The HTH deoR-type domain-containing protein from Limosilactobacillus ingluviei posed a problem of mixed chemistry. Its site set leucine, valine and alanine side chains beside a polar surface rich in arginine and lysine, so a binder had to cover nonpolar groups while accommodating the charges next to them.

Target sequence: MSDKLLRRVVRDARLAKNEQAAWNLIERYLQQHQYLTTPEAVKLVGKSAATTRRYLNKYVALGWLAKQGGNRDRTYHLVK

Starting design, a helical minibinder of 78 residues: HLSEAEVRREIRRAERVLRRRNRRRYQRMLEQARAAQGGGPLSEEDLEDLAEFREILEEIKQEVMRELRRELRAMMNQ

Modelled complex:
Amino acid sequence: MSDKLLRRVVRDARLAKNEQAAWNLIERYLQQHQYLTTPEAVKLVGKSAATTRRYLNKYVALGWLAKQGGNRDRTYHLVK
Amino acid sequence: HLSEAEVRREIRRAERVLRRRNRRRYQRMLEQARAAQGGGPLSEEDLEDLAEFREILEEIKQEVMRELRRELRAMMNQ
């Protein structure tokens, strides 16, 4: 089997409705701003800090965001 | 048409590829966390965040594997 199928299935991984809604907000924000902080993401998404961090970690795991810094100075940006 | 043996072989290969990718991604995230601490010990919060990231990588892998099994079965039955 080709790696092509595996790459397609990975690419097409689906989000839950709330994860998709949060992603739409974050992506739109990051098209206008270079970086996103966790407090900014919490305000933008309107969920708890814990839920928002889990969403951000999922987008990093999907390869859509990159994160940098430690817990105190963490920022995220779009992967290009 | 794929045979049953070919399907099993491709499933095993995909699982190994994804497991290796997850290990590399987790290792990179761990190294980033250490660098952000200046080489000092990771905080409990850092360890919890890394554990959550590892869980998310595994969840995504299992979803991909479920979808891949479905697609390979369809190819076997053509």
């Amino acid at each position: 089997m080709s790696d092509k199928l595996l790459r397609r299935v990975v690419r097409d991984a689906r989000l839950a409705k709330n994860e998709q809604a949060a992603w739409n907000l974050i992506e739109r924000y990051l098209q206008q701003h270079q970086y996103l902080t966790t407090p900014e993401a919490v305000k933008l998404v309107g969920k708890s800090a814990a839920t928002t961090r889990r969403y951000l970690n999922k987008y990093v795991a999907l390869g859509w965001l990159a994160k940098q810094g430690g817990n105190r100075d963490r920022t995220y940006h779009l992967v290009k | 048409h794929l045979s049953e043996a070919e399907v099993r072989r491709e499933i095993r290969r995909a699982e190994r590829v994804l497991r290796r990718r997850n290990r590399r991604r987790y290792q990179r995230m761990l190294e980033q966390a250490r660098a952000a601490q200046g080489g000092g010990p990771l905080s409990e919060e850092d360890l919890e965040d890394l554990a959550e990231f590892r869980e998310i990588l595994e969840e995504i892998k299992q979803e991909v594997m479920r979808e891949l099994r479905r697609e390979l079965r369809a190819m076997m039955n053509q």

All structures and binding outcomes here were computational estimates, and none was measured. Each variant was made from the parent sequence, meaning the best binder design up to that point, and compared with it.

E59V with E71H gave a large predicted loss. On the binder's second helix, Glu59 had formed a salt bridge with target Arg54, and Glu71 with target Arg8. Valine made no steady contact, and histidine only rested against target Leu5. Removing acidic partners from a basic surface was a plausible cause, although the two mutations need not have contributed equally.

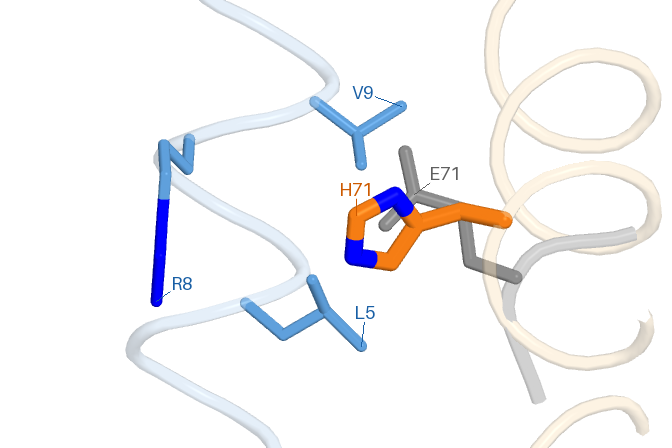
E71H near target Leu5, Arg8 and Val9, with the old side chain in gray, the new one in orange and target residues in blue. These views use one predicted model apiece and draw its polar contacts as dashes; the description keeps to bonds found in a majority of the models.

L18F, F53H and L72Y produced a predicted loss. Binder Phe53 had packed against target Val60 and Ala61, whereas histidine left Ala61 and hydrogen-bonded to Asn57 and Lys67. Binder Tyr72 stayed on target Leu5 and Phe18 added target Val10, but binder Ala14 and Val17 came away from target Leu6. The new polar contacts may not have repaid the lost nonpolar packing.

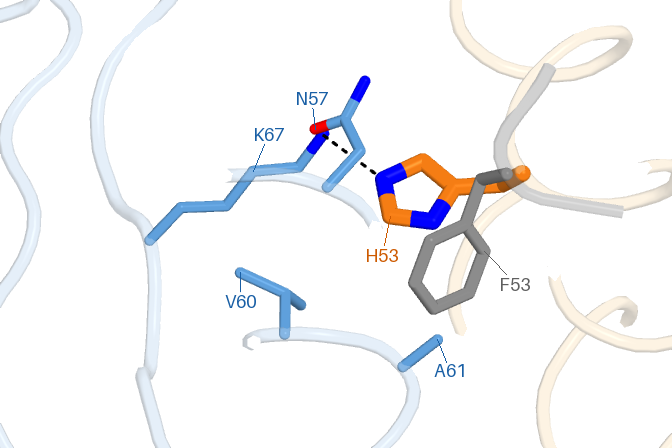
F53H among target Asn57, Val60, Ala61 and Lys67.

E52Q and E55W together brought a large predicted loss. Binder Gln52 still lay against target Arg54 and hydrogen-bonded to Asn57, while Trp55 found no steady partner. The salt bridges to Arg54 disappeared from both mutated positions and from binder Glu59. Leaving that arginine without an acidic partner probably mattered more than any individual bridge.

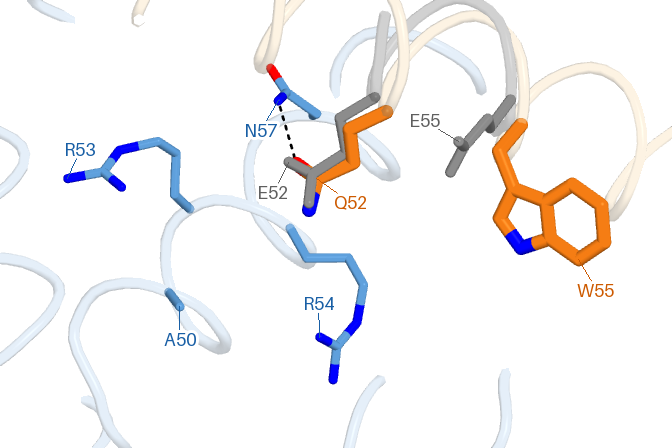
E52Q and E55W beside target Ala50, Arg53, Arg54 and Asn57.

For R13M, F53N and L68G, the predicted loss was large. Binder Met13 could not replace the salt bridge to target Asp3, Asn53 gave up the packing on target Val60 and Ala61, and Gly68 had no side chain to cover target Leu5. The binder also shifted on the target, perhaps because support had been removed at widely separated points.

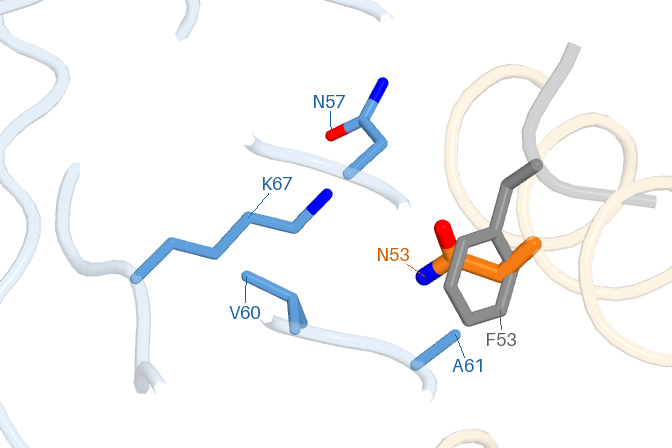
F53N with target Asn57, Val60, Ala61 and Lys67.

M29F with L68F gave a predicted gain and became the parent sequence. On the first helix, Phe29 kept methionine's contact with target Lys67 and added Asn57. On the second, Phe68 covered target Ser2, Leu5 and Leu6, where leucine had reached only Leu5. The broader rings seemed to fill the interface better, even though binder Asp49 lost its salt bridge to Lys67. Neither mutation could be credited alone.

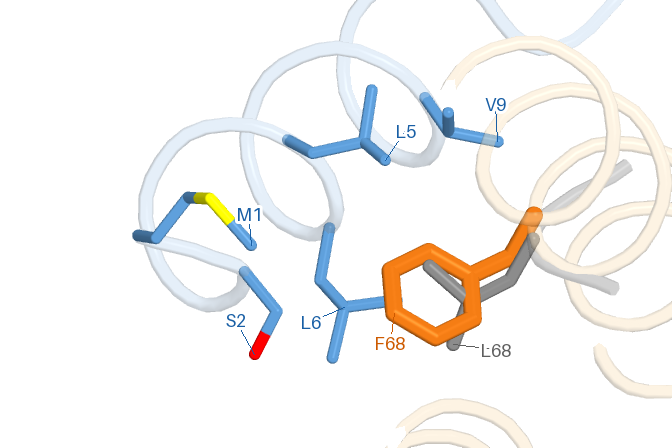
L68F beside target Met1, Ser2, Leu5, Leu6 and Val9.

A14G, Q32N and E45D left predicted binding about level with the new parent and were not kept. Binder Gly14 and Asp45 drew back from target Leu6 and Asn71, respectively, while Asn32 exchanged packing on target Lys67 for a hydrogen bond to its backbone. Binder Met75 picked up target Leu5. These changes were apparently minor or offset one another.

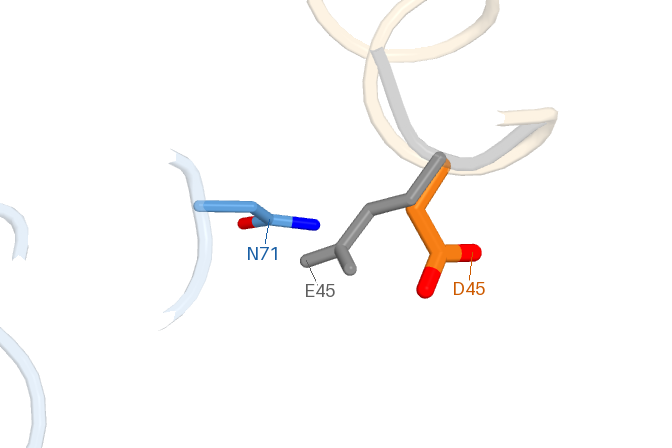
E45D next to target Asn71.

E63N, E71D and L72I made no appreciable difference to the prediction. Binder Glu63 had only grazed target Arg14, so asparagine had little to lose. Binder Asp71 stayed on target Leu5 without the salt bridge to Arg8, and Ile72 loosened its hold on Leu5. The bridge from binder Glu55 to target Arg54 also went, suggesting that both it and the Arg8 bridge were dispensable.

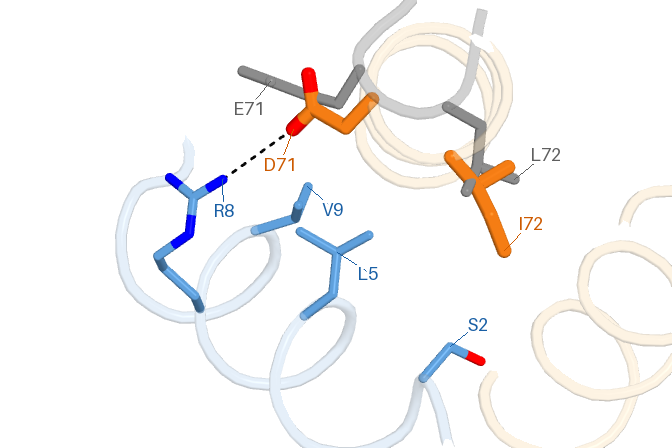
E71D and L72I near target Ser2, Leu5, Arg8 and Val9.

E63S, V64P and F68Y led to a large predicted loss. Binder Val64 had covered target Val9 and Val10, but proline retained only Val9. Binder Tyr68 traded target Ser2 for Val9, Ser63 remained marginal, and Ala14 and Leu18 left target Leu6. Proline lacks the backbone amide hydrogen that helical bonding requires, so a disturbed second helix was a likely explanation.

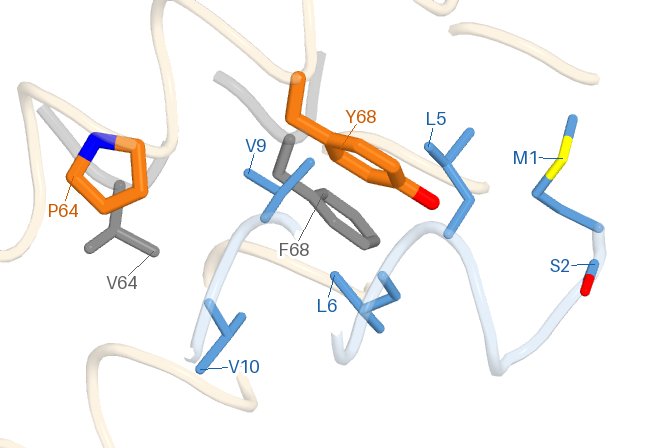
F68Y and V64P with target Met1, Ser2, Leu5, Leu6, Val9 and Val10.

With F29E, A33E and D46I, predicted binding was essentially unchanged. Binder Glu29 lost the ring's contact with target Asn57 but formed a salt bridge to Lys67. Binder Glu33 paired with target Lys67 and Arg74, and Ile46 settled against target Asn71. Meanwhile, binder Asp49 switched from Arg74 to Lys67 and Glu45 left Asn71, so the new contacts may largely have replaced old ones.

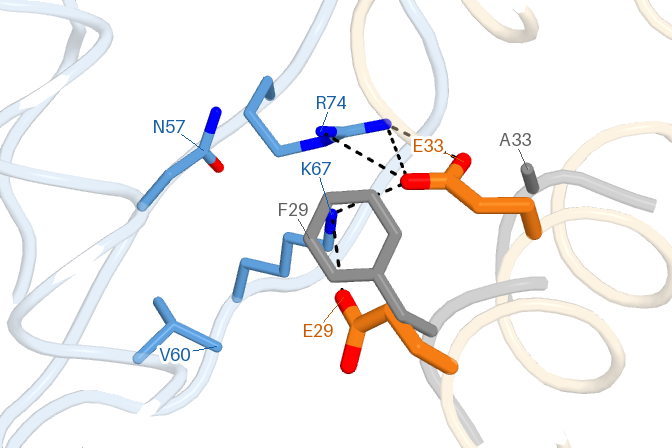
F29E and A33E facing target Asn57, Val60, Lys67 and Arg74.

R13K, L18P and D49A resulted in a large predicted loss. The variant could not be placed reliably on the target, so its contacts were unknown. In the parent, Arg13 had no steady partner, Leu18 lay on target Leu6, and Asp49 engaged target Arg53, Arg74 and Asn57. Either a proline within the first helix or removal of that well-connected carboxylate could have been responsible.

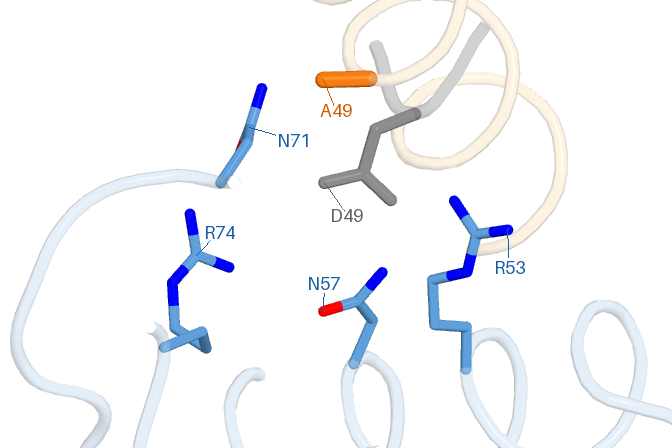
D49A with target Arg53, Asn57, Asn71 and Arg74.

The variant carrying R13Q, L18I and E52S showed a large predicted loss. Binder position 13 still had no steady contact, and Ile18 preserved the packing on target Leu6. The clearest change was at binder position 52, where glutamate had lain along target Arg54, paired with its charge and hydrogen-bonded to Asn57. Serine scarcely reached Arg54 and was probably too short. Binder Asp49 also lost its bridge to target Arg53.

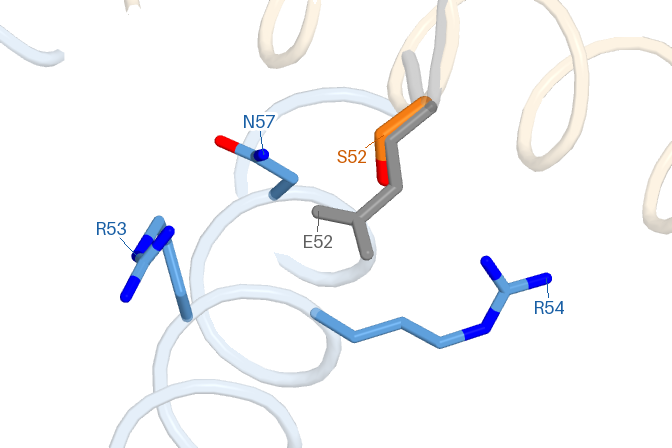
E52S beside target Arg53, Arg54 and Asn57.

Q32N, E63A and E71Q were predicted to be roughly neutral. Binder Asn32 again replaced packing on target Lys67 with a backbone hydrogen bond, and Ala63 gave up only a glancing contact. Binder Gln71 remained on target Leu5 without bridging to Arg8, further evidence that the charge at position 71 contributed little.

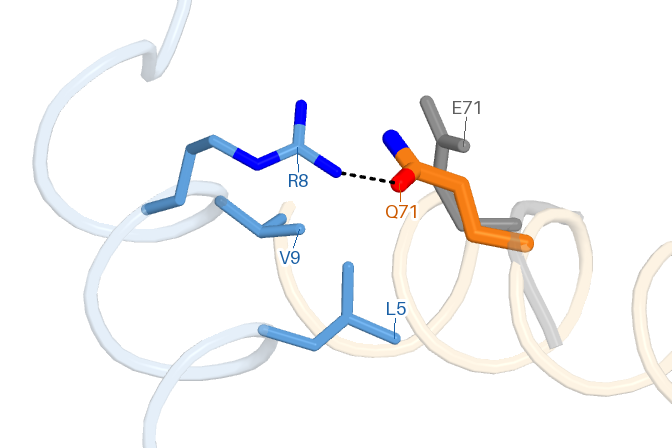
E71Q near target Leu5, Arg8 and Val9.

D49N with F68I gave a predicted loss. Binder Asn49 kept the hydrogen bond to target Asn57 but, being neutral, lost the salt bridges to Arg53 and Arg74. Binder Ile68 touched target Val9 instead of spanning Ser2, Leu5 and Leu6. Both the missing charge and the missing ring were reasonable suspects.

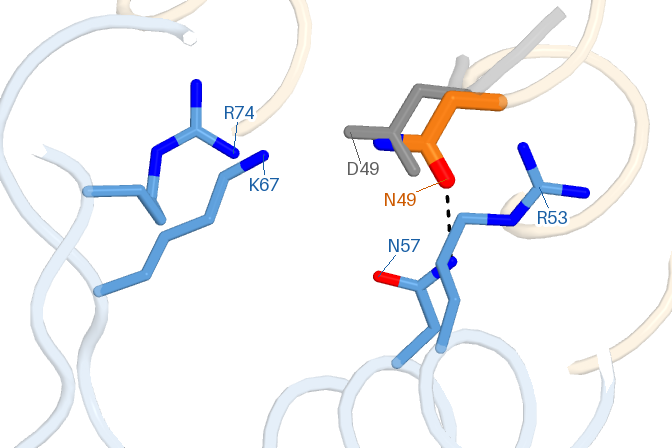
D49N among target Arg53, Asn57, Lys67 and Arg74.

F68Y and E71D produced neither a predicted gain nor a loss. Binder Tyr68 kept an aromatic ring on target Leu5 and Leu6 and hydrogen-bonded to the backbone of Ser2, while Asp71 lost the bridge to target Arg8 and most of its packing. Tyrosine thus appeared acceptable at position 68, which strengthened the suspicion of proline in the earlier variant containing V64P.

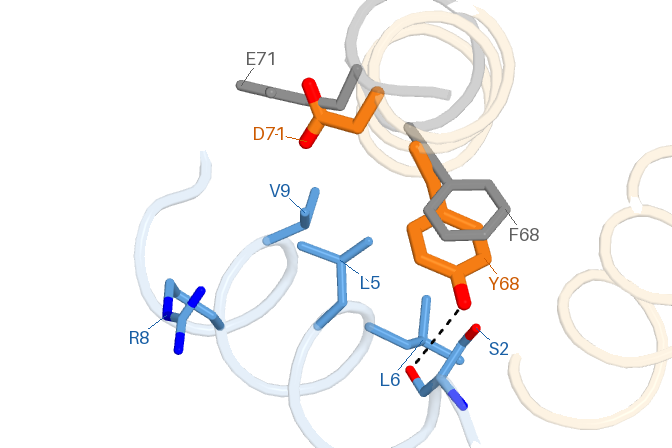
F68Y and E71D with target Ser2, Leu5, Leu6, Arg8 and Val9.

E45A, E48S and D49N caused a large predicted loss, and no trustworthy bound arrangement emerged. In the parent, Glu45 had rested on target Asn71, Glu48 had no steady contact, and Asp49 had paired with target Arg53 and Arg74. Stripping negative charge from this stretch of the second helix may have weakened its modelled attraction to the basic surface opposite.

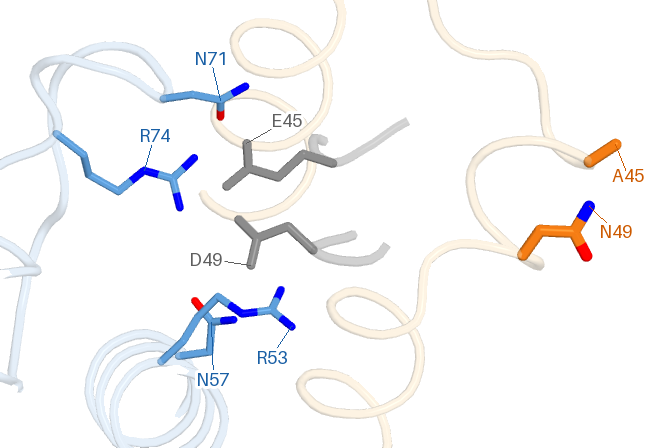
D49N and E45A, overlaid on the parent's pose, with target Arg53, Asn57, Asn71 and Arg74.

R21Y with E52R came out as a large predicted loss, with the binder's placement too uncertain to assign contacts. Binder Arg21 had only brushed target Val10, Ala61 and Leu62, whereas Glu52 had paired with target Arg54. An arginine at position 52 would be expected to repel that residue, although an effect of the tyrosine could not be excluded.

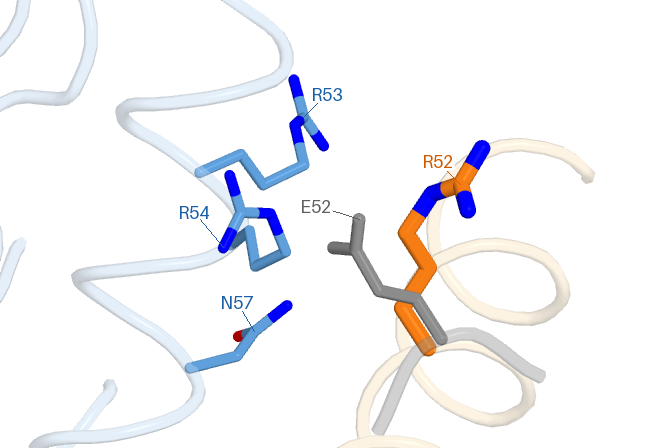
E52R with target Arg53, Arg54 and Asn57.

After Q32E and E67W, the prediction stayed about the same, and the parent was retained. Binder Glu32 turned packing on target Lys67 into a salt bridge, while Trp67 lay on target Val9 as glutamate had, finding no new partner despite its size. Binder Glu45, Glu55 and Glu71 lost contacts, possibly cancelling any benefit.

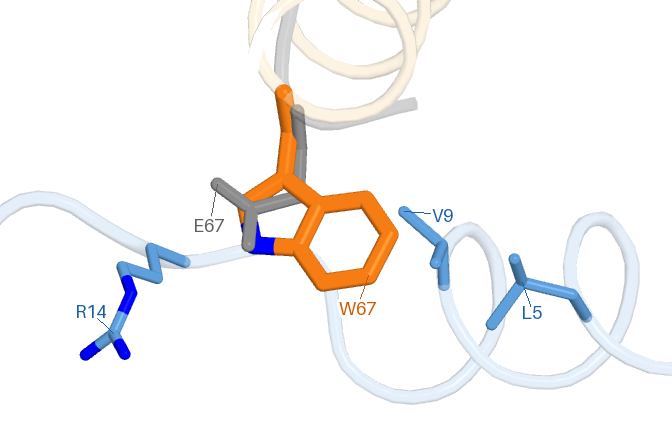
E67W near target Leu5, Val9 and Arg14.

Q32N, D49E and E52Q yielded a predicted gain and were carried forward. Binder Glu49 kept the salt bridge to target Arg74 and the hydrogen bond to Asn57, lost the bridge to Arg53, and added packing against Asn57. Binder Gln52 gave up its salt bridge but still lay along target Arg54 and bonded to Asn57, while Asn32 only skimmed target Lys67. The longer acid at position 49 may have fitted better, but the contacts did not fully explain the gain.

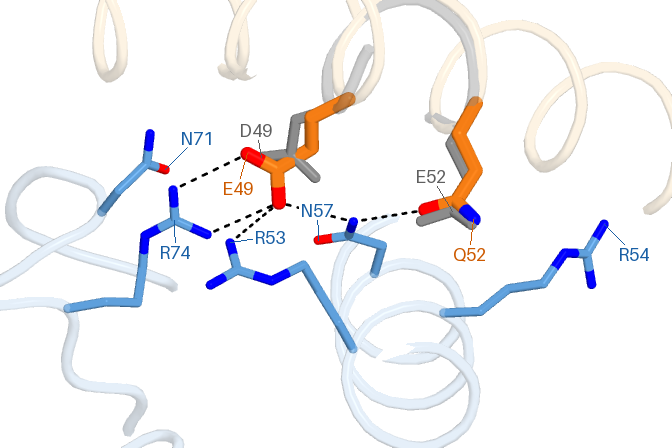
D49E and E52Q among target Arg53, Arg54, Asn57, Asn71 and Arg74.

That variant was the best overall, with a confidently modelled interface and a predicted gain over the starting design. It carried M29F, Q32N, D49E, E52Q and L68F.

Final sequence: HLSEAEVRREIRRAERVLRRRNRRRYQRFLENARAAQGGGPLSEEDLEELAQFREILEEIKQEVMREFRRELRAMMNQ

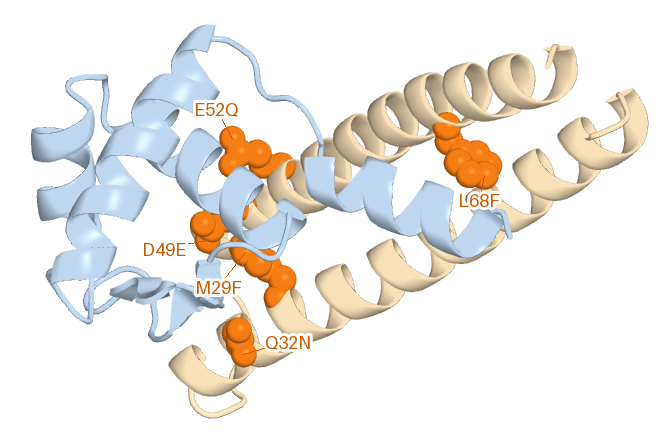
The whole final complex, with the target in pale blue, the binder in pale orange and side chains that differ from the start as orange spheres.

Because mutations always came in groups, preferences at single positions remained inferences. The predictions favored broad cover for the target's nonpolar patches. Around target Leu5, Leu6, Val9 and Val10, this meant phenylalanine or tyrosine at binder position 68, supported by Val17, Leu18 and Val64. From target Asn57 to Leu62, it meant binder Phe53, Ile56, Leu57 and Ile60. Binder Phe29 extended that cover to target Lys67, although a variant with acids at positions 29 and 33 did about as well.

On the basic surface, the predictions favored an acid at binder position 49 near target Arg74 and Asn57, and a long polar side chain, glutamate or glutamine, at position 52. They also favored keeping an acidic partner for target Arg54, a role that binder Glu59 filled in the final design. Binder positions 32, 63, 67 and 71 tolerated change. The changes to avoid, judging by the predicted losses, were proline within either helix, a polar replacement for Phe53, a nonaromatic residue at 68, a neutral one at 49, and a short or positively charged one at 52.